# Substitutions at the interface of a nanobody with a bacterial excisionase

Target, a bacterial excisionase (possibly a single domain of it): MNPDLAEPISWPDIDPPPGHPVVLVTVKEAGRMLGVGRTTAYELIANGELEVVHIGRCARVPVSSILDLVEALRSRNAR

Starting nanobody (VHH): QVQLVESGGGLVQAGGSLRLSCAASGRDFEKNNHGWFRQAPGKERDIVAAILKDGIDKYYADSVKGRFTISRDNAKNTVYLQMNSLKPEDTAVYYCNAGGYDRYGGEAYVSWGQGTQVTVSS

The predicted pose of the binder on its target:
Amino acid sequence: MNPDLAEPISWPDIDPPPGHPVVLVTVKEAGRMLGVGRTTAYELIANGELEVVHIGRCARVPVSSILDLVEALRSRNAR
Amino acid sequence: QVQLVESGGGLVQAGGSLRLSCAASGRDFEKNNHGWFRQAPGKERDIVAAILKDGIDKYYADSVKGRFTISRDNAKNTVYLQMNSLKPEDTAVYYCNAGGYDRYGGEAYVSWGQGTQVTVSS
Repeated sequence: MNPDLAEPISWPDIDPPPGHPVVLVTVKEAGRMLGVGRTTAYELIANGELEVVHIGRCARVPVSSILDLVEALRSRNAR
Repeated sequence: QVQLVESGGGLVQAGGSLRLSCAASGRDFEKNNHGWFRQAPGKERDIVAAILKDGIDKYYADSVKGRFTISRDNAKNTVYLQMNSLKPEDTAVYYCNAGGYDRYGGEAYVSWGQGTQVTVSS
């Protein structure tokens, strides 16, 4: 299927700047961002330490949940 | 908070099968992600399998892939672990958990069951 059929859809003349925020990532990408494997990522989700949301059947991890976990870990270790 | 009760453990010969159940109390079962964990004597508690609240996205530890199946039944508020081709190395106390976020408070939570013993003899 060709997704570009509509001429009124206006794509930017240039690509968005690098660093355009991605607010949801896959579980695999969340693990990569945290520097952990798939095992640990699912463990964190099961334990409620990482949030997962769904868009239809797609499971996604909010980047804000990843950042919140990092801050929580920093607090635990800063003693 | 969710209360969890595991059942279905016991003694089984190597090569045998068991089905563990994790019965959850509470009306928000369908909003939880669940994991099965196990702890063998002298070892750390390790994740075995997980199922997300959609009932589709699942995780299995490499040591159990192809032998264990996690599933959930939202109508019965129950999570299952079907364990086939059991090995002596699977001997452990098995725990289920439930994790999620409080919808109204936005706070993360986790609840654990008391565990059920699985013993696999040679």

The site on the target comprised helical residues R38, T39, Y42, E43, I45, A46, N47, S64, S65 and D68, strand residues H54 and A59, and loop residues G48 to V52 and R57. Numbering is sequential along each chain, without an antibody scheme.

All structures and binding effects here were computed, and only experiment could confirm them. Each mutant was compared with the parent sequence, meaning the best design up to that point.

## 1. L52S + Y109F

Binder L52, in CDR2, rested against target Y42 and V52, while Y109, in CDR3, only grazed target N47 and G48. Predicted binding was sharply reduced, and the mutant could not be placed reliably. Serine probably left a hydrophobic patch uncovered, although the two substitutions were not separated.

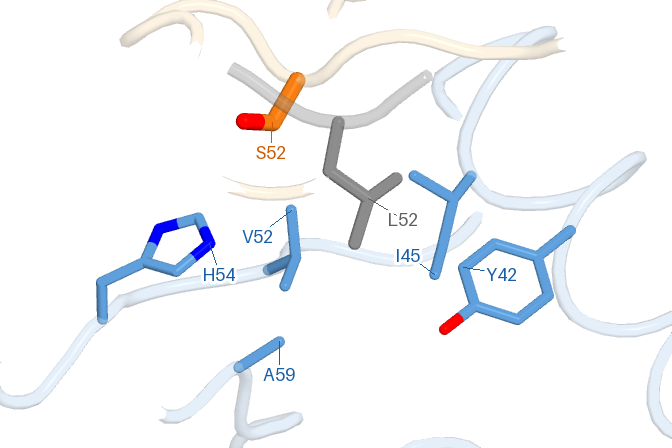
L52S near target Y42, I45 and V52, with the old side chain in gray, the new one in orange and target residues in blue. These views use one predicted model apiece and draw its polar contacts as dashes; a bond that most other predictions lack is treated as absent in the text.

## 2. D57N + K58Y

In CDR2, D57 hydrogen-bonded to target Y42 and lay against Y42 and A59; K58 brushed target R38 and Y42. The pair was predicted to impair binding severely, leaving no dependable pose. Neutral asparagine may accept the tyrosine's hydrogen bond less well, or the new ring at 58 may have fitted poorly.

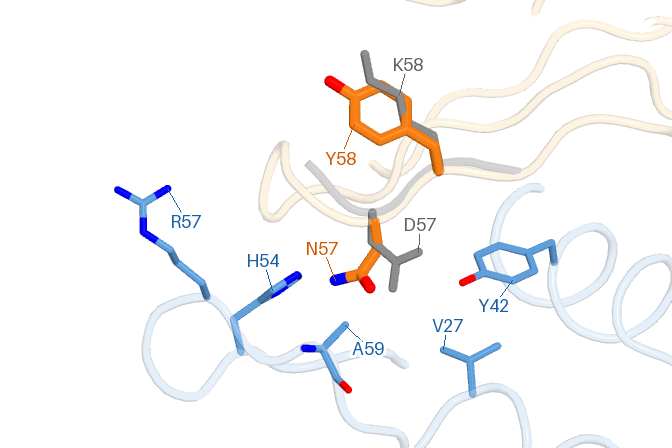
D57N + K58Y laid onto the parent's pose, near target Y42, H54, R57 and A59.

## 3. A50S + I56L

The CDR2 residues A50 and I56 contacted target Y42 and R57, respectively. Computed binding went down. L56 still met R57, but S50 hardly reached Y42, and binder N33 lost target I45. New hydrogen bonds to target E43 and E51 came with a like-charge approach between binder D46 and E43. Looser packing around Y42 may have contributed to the loss.

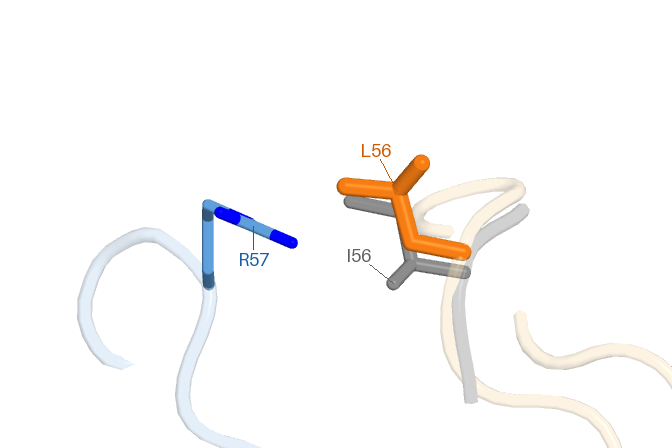
I56L beside target R57.

## 4. N33S + Y101F

N33, in CDR1, leaned on target I45, and Y101, in CDR3, on target E51. Predicted binding was essentially unchanged, so the parent was retained. S33 kept its contact, F101 spread across target G48, L50 and E51, and binder L52 reached I45. The extra contacts brought no evident benefit.

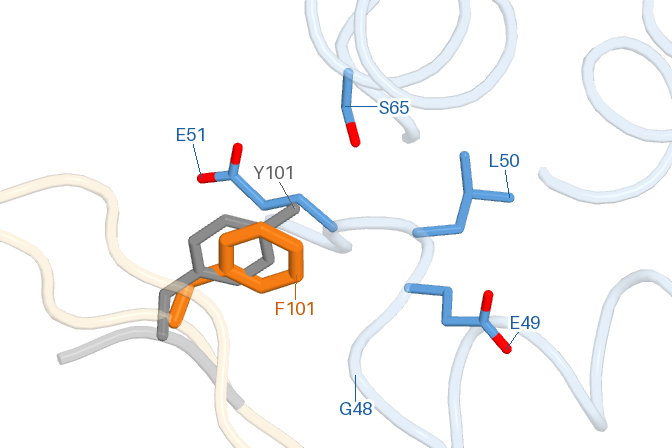
Y101F beside target G48, E49, L50, E51 and S65.

## 5. K53R + D54N

In CDR2, K53 touched target V52 and H54 and hydrogen-bonded to the V52 backbone, while D54 hydrogen-bonded to H54. The result was a predicted loss, with an uncertain binding mode. Both substitutions were conservative, but histidine may prefer a carboxylate partner, or arginine may have been too bulky.

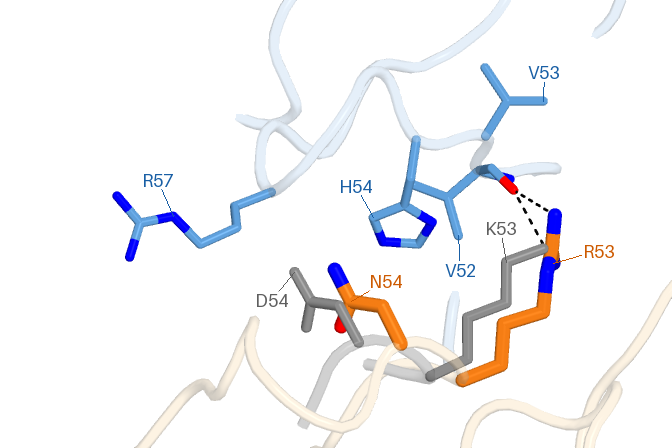
K53R + D54N near target V52, V53, H54 and R57.

## 6. L52I + V110S

Binder L52 covered target Y42 and V52, and V110, in CDR3, sat against target N47. Predicted binding was reduced, and no trustworthy pose emerged. Isoleucine branches closer to the backbone than leucine and may have fitted less well; serine also removed nonpolar surface at 110.

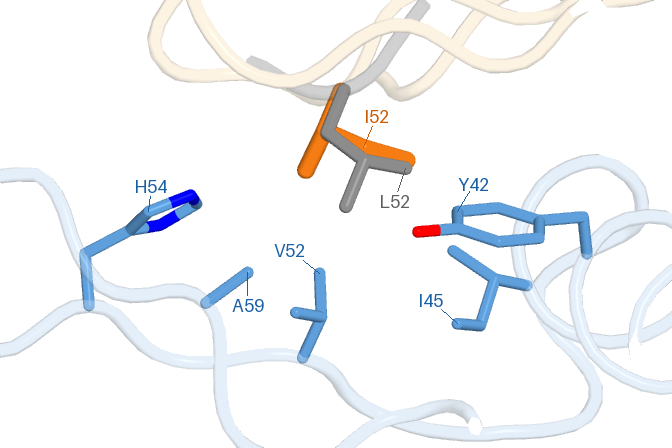
L52I near target Y42, I45 and V52.

## 7. N33D + G35E

Binder N33 contacted target I45, and nearby G35 lightly touched target A46. Computed binding fell steeply, and the complex could not be modelled with confidence. Two carboxylates facing nonpolar residues, close to the acidic target E43, would plausibly be costly to bury.

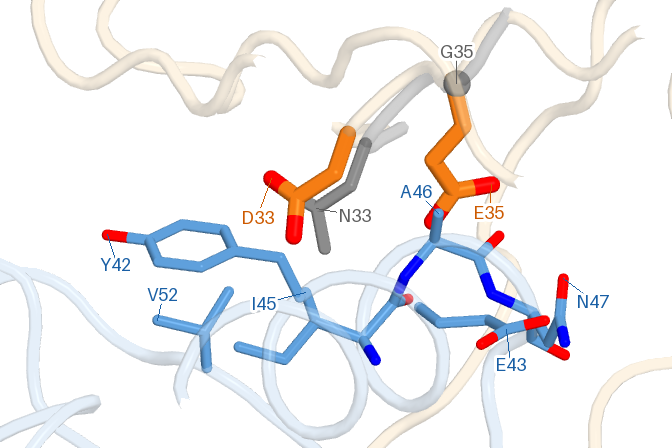
N33D + G35E laid onto the parent's pose, near target E43, I45 and A46.

## 8. K53S + R103Y

Binder K53 engaged target V52 and H54, whereas R103, in CDR3, had no consistent partner. This mutant was predicted to improve binding and became the parent sequence. S53 gave up the hydrogen bond and only skimmed H54, and Y103 made no stable contact, so the contacts did not explain the gain.

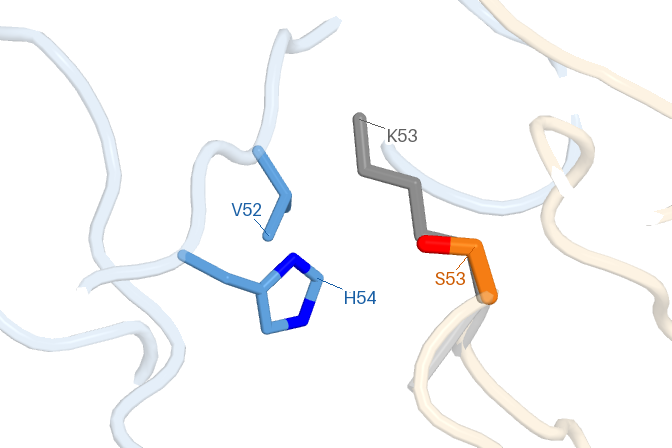
K53S beside target V52 and H54.

## 9. Y59H

Binder Y59, at the end of CDR2, lay across target R38, T39 and Y42 and hydrogen-bonded to T39. Predicted binding improved, and the substitution was carried forward. H59 preserved those contacts and added a hydrogen bond to the T39 backbone, although binder F37 lost target A46. The smaller ring, with two nitrogens available for hydrogen bonding, probably suited this polar part of the helix.

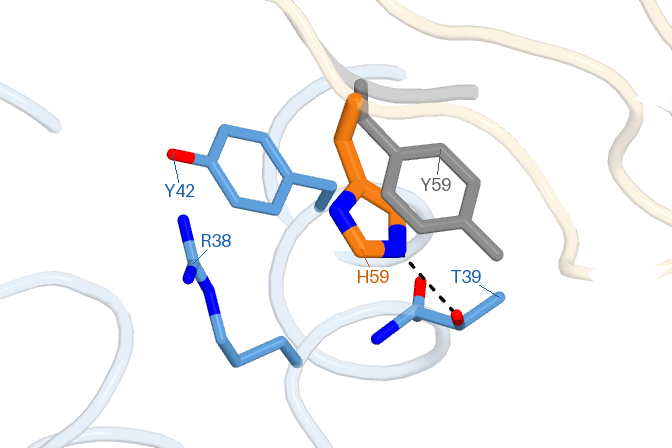
Y59H against target R38, T39 and Y42.

## 10. G35W + L52F

Binder G35 sat just within reach of target A46, and L52 now contacted target Y42 and I45. A large predicted loss followed, with no credible pose. Either aromatic ring could have crowded the helix, particularly tryptophan at a position that had lacked a side chain.

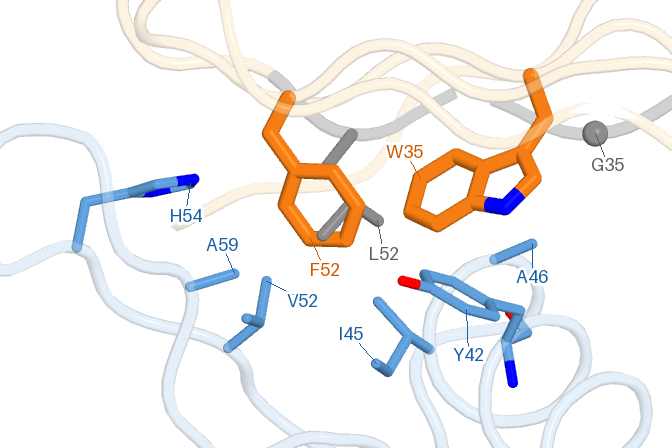
G35W + L52F near target Y42, I45, A46 and V52.

## 11. D57P

Binder D57 lay against target Y42 and hydrogen-bonded to it. This substitution alone was predicted to impair binding greatly, and the pose became unreliable. Proline cannot make that side-chain hydrogen bond and may also have distorted CDR2. Both mutants lacking D57 had thus fared poorly.

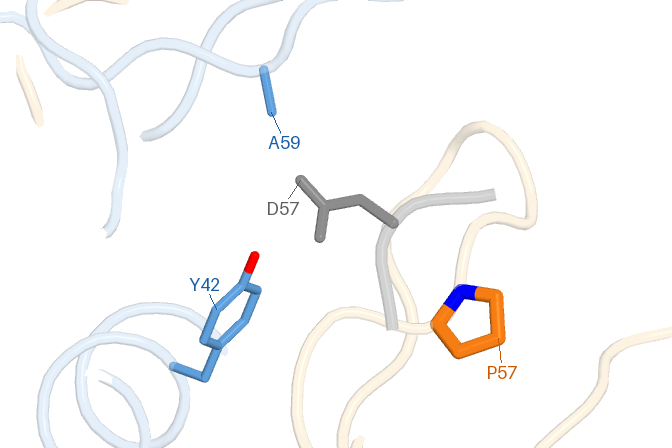
D57P laid onto the parent's pose, near target Y42 and A59.

## 12. N33S + S53M

Binder N33 rested on target I45, while S53 had only a glancing contact with target H54. Computed binding dropped substantially. M53 settled against H54 and binder K58 and H59 gained hydrogen bonds to target R38, but S33 held I45 only loosely. N33S had been tolerated in mutant 4, which cast suspicion on methionine or the combination, though the contacts offered no clear cause.

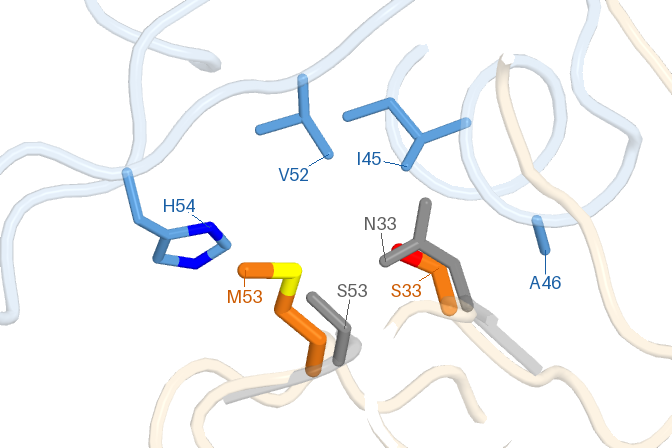
N33S + S53M near target I45, A46, V52 and H54.

## 13. S53K + A108P

Binder S53 brushed target H54, and A108, in CDR3, brushed target G48. Predicted binding stayed about level, and neither substitution was kept. K53 recovered its hydrogen bond to the target V52 backbone, P108 remained peripheral, and binder H59 lost its bond to the target T39 backbone. Restoring lysine at little apparent cost hinted that R103Y had mattered more in mutant 8.

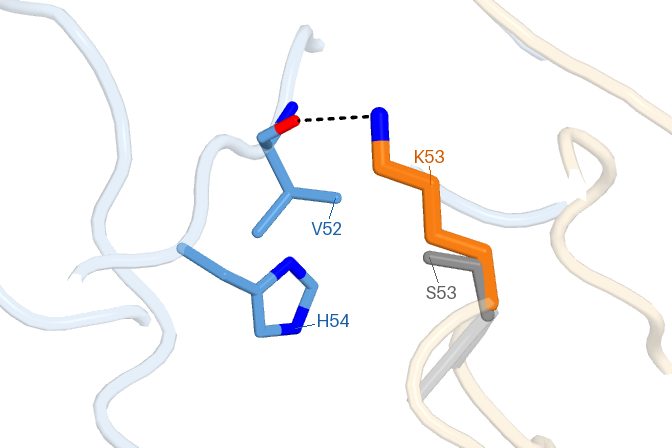
S53K beside target V52 and H54.

## 14. A50L + H59E

Binder A50 abutted target Y42, and H59 spanned target R38, T39 and Y42, hydrogen-bonding to T39. Predicted binding was greatly reduced, without a well-defined pose. Although glutamate might have paired with R38, it removed the ring lying on the helix, and leucine may have been too large beside Y42.

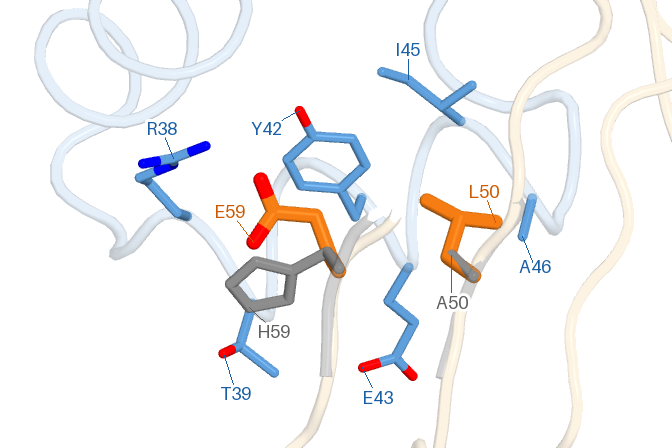
A50L + H59E laid onto the parent's pose, near target R38, T39 and Y42.

## 15. H59S + G99L

Binder H59 engaged target R38, T39 and Y42, while G99, in CDR3, formed a backbone-to-backbone hydrogen bond with target A46. The predicted loss was large, and the binder's placement was uncertain. Serine was probably too short to replace the ring, and leucine may have obstructed the close approach of the backbones.

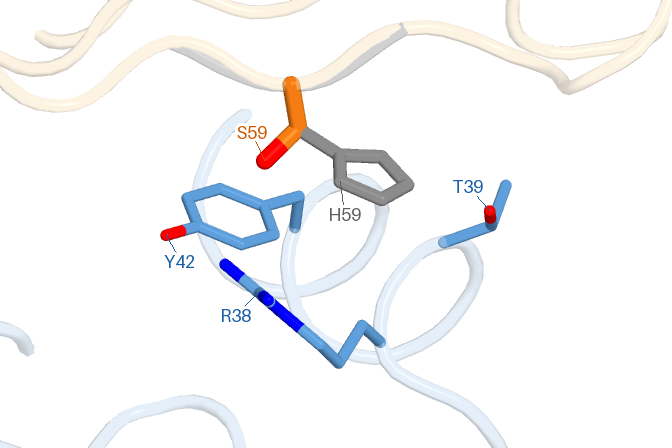
H59S laid onto the parent's pose, near target R38, T39 and Y42.

## 16. G100Y + Y109F

In CDR3, G100 grazed target G48, and Y109 grazed target N47 and G48. Computed binding went up, making this the new parent sequence. Both new residues stayed marginal, but binder Y101 gained contacts with target G48 and E49, and D57 regained target A59. The effect may have been indirect, through the shape of CDR3, and neither substitution could be credited alone. The presence of Y109F here also pointed to L52S as the likelier problem in mutant 1.

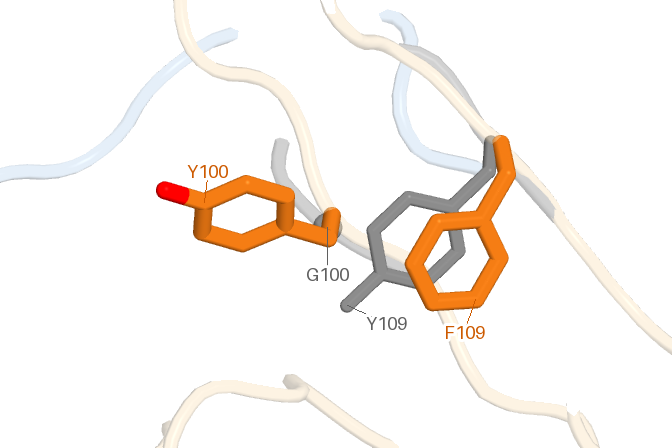
G100Y + Y109F, with no target residue close enough to be drawn.

## 17. A108P

Binder A108 made only a faint contact with target G48. There was no appreciable change in predicted binding, and the parent stood. P108 was similarly placed, while binder Y103 lost the contacts it had by then formed with target S64 and D68. Those contacts seemed dispensable, and proline again appeared to be tolerated.

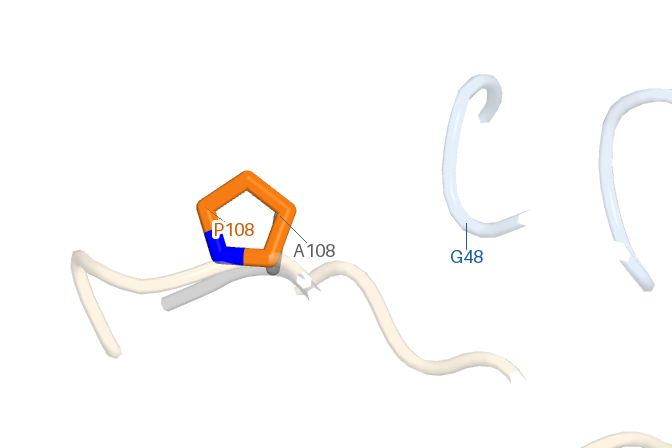
A108P beside target G48.

## 18. S53A + G99A

Binder S53 skimmed target H54, and G99 hydrogen-bonded to the backbone of target A46. Together, the substitutions were predicted to impair binding strongly. A53 had no lasting contact, A99 lost the backbone bond, and binder N97 lost its hold on target A46 and N47. New contacts from binder F37 and A108 did not compensate. Even a methyl group at 99 may have pushed CDR3 off the helix end, consistent with mutant 15, although neither mutant isolated this position.

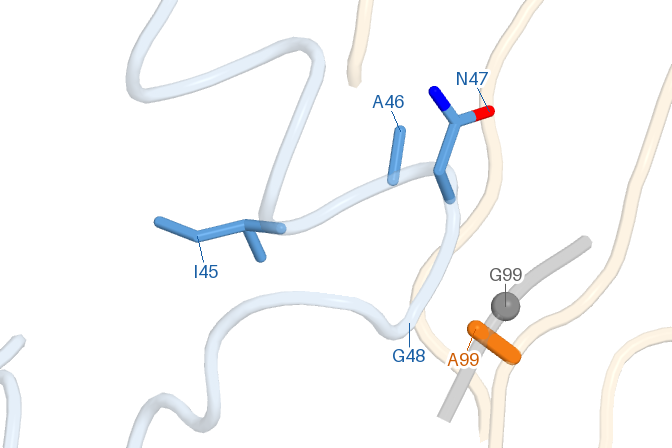
G99A near target I45, A46, N47 and G48.

## 19. Y104W

Binder Y104, in CDR3, had no persistent contact with the target. Predicted binding was much the same, and the substitution was not adopted. W104 likewise found no regular partner, so the larger ring probably added little to the interface.

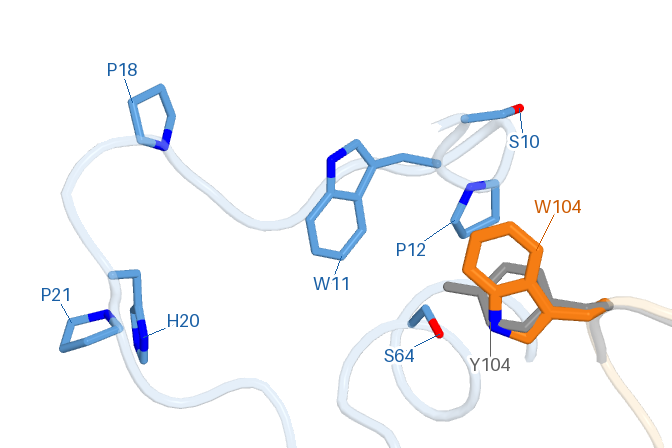
Y104W with target S10, W11, P12, P18, H20, P21 and S64.

## The resulting design

The best design was mutant 16, which differed from the start by K53S + Y59H + G100Y + R103Y + Y109F. Its predicted binding was greatly improved over the starting nanobody, and its interface was modelled with moderate confidence.

Final sequence: QVQLVESGGGLVQAGGSLRLSCAASGRDFEKNNHGWFRQAPGKERDIVAAILSDGIDKHYADSVKGRFTISRDNAKNTVYLQMNSLKPEDTAVYYCNAGYYDYYGGEAFVSWGQGTQVTVSS

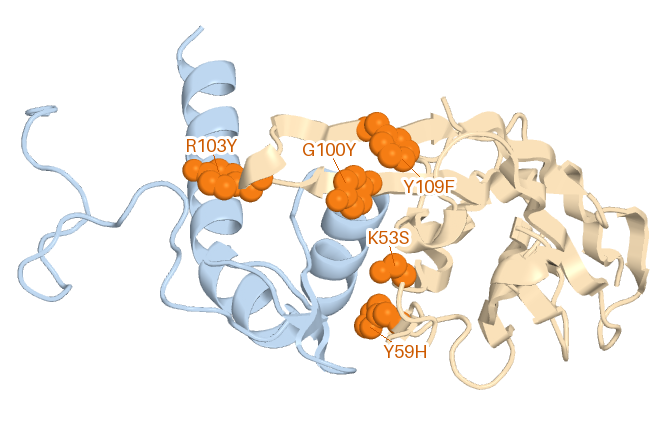
The final complex, with the target in pale blue, the binder in pale orange and the substituted side chains as orange spheres.

## What the predictions favored

The predictions favored a close fit around target Y42, with a small alanine at binder position 50, leucine at 52 and a hydrogen-bonding aspartate at 57. Histidine at 59, which covered target R38, T39 and Y42, was the only improving substitution tested alone. At the helix end, the favored arrangement kept G99 and N97 hydrogen-bonded to target A46 and N47. Elsewhere, binder D54 bonded to target H54, and F37 and I47 rested on target E43.

Aromatic residues at binder positions 100, 101, 103 and 109 accompanied the best predictions, with Y101 covering the target's G48 to E51 loop. Positions 104 and 108 tolerated the replacements tried, and either serine or lysine served at 53.

The predictions disfavored proline at 57 and, on evidence from paired substitutions, any side chain at 99, large residues at 35 or 50, acids facing target I45 and A46, and replacement of L52, D54, D57 or the ring at 59. Additional contacts alone did not reliably improve computed binding.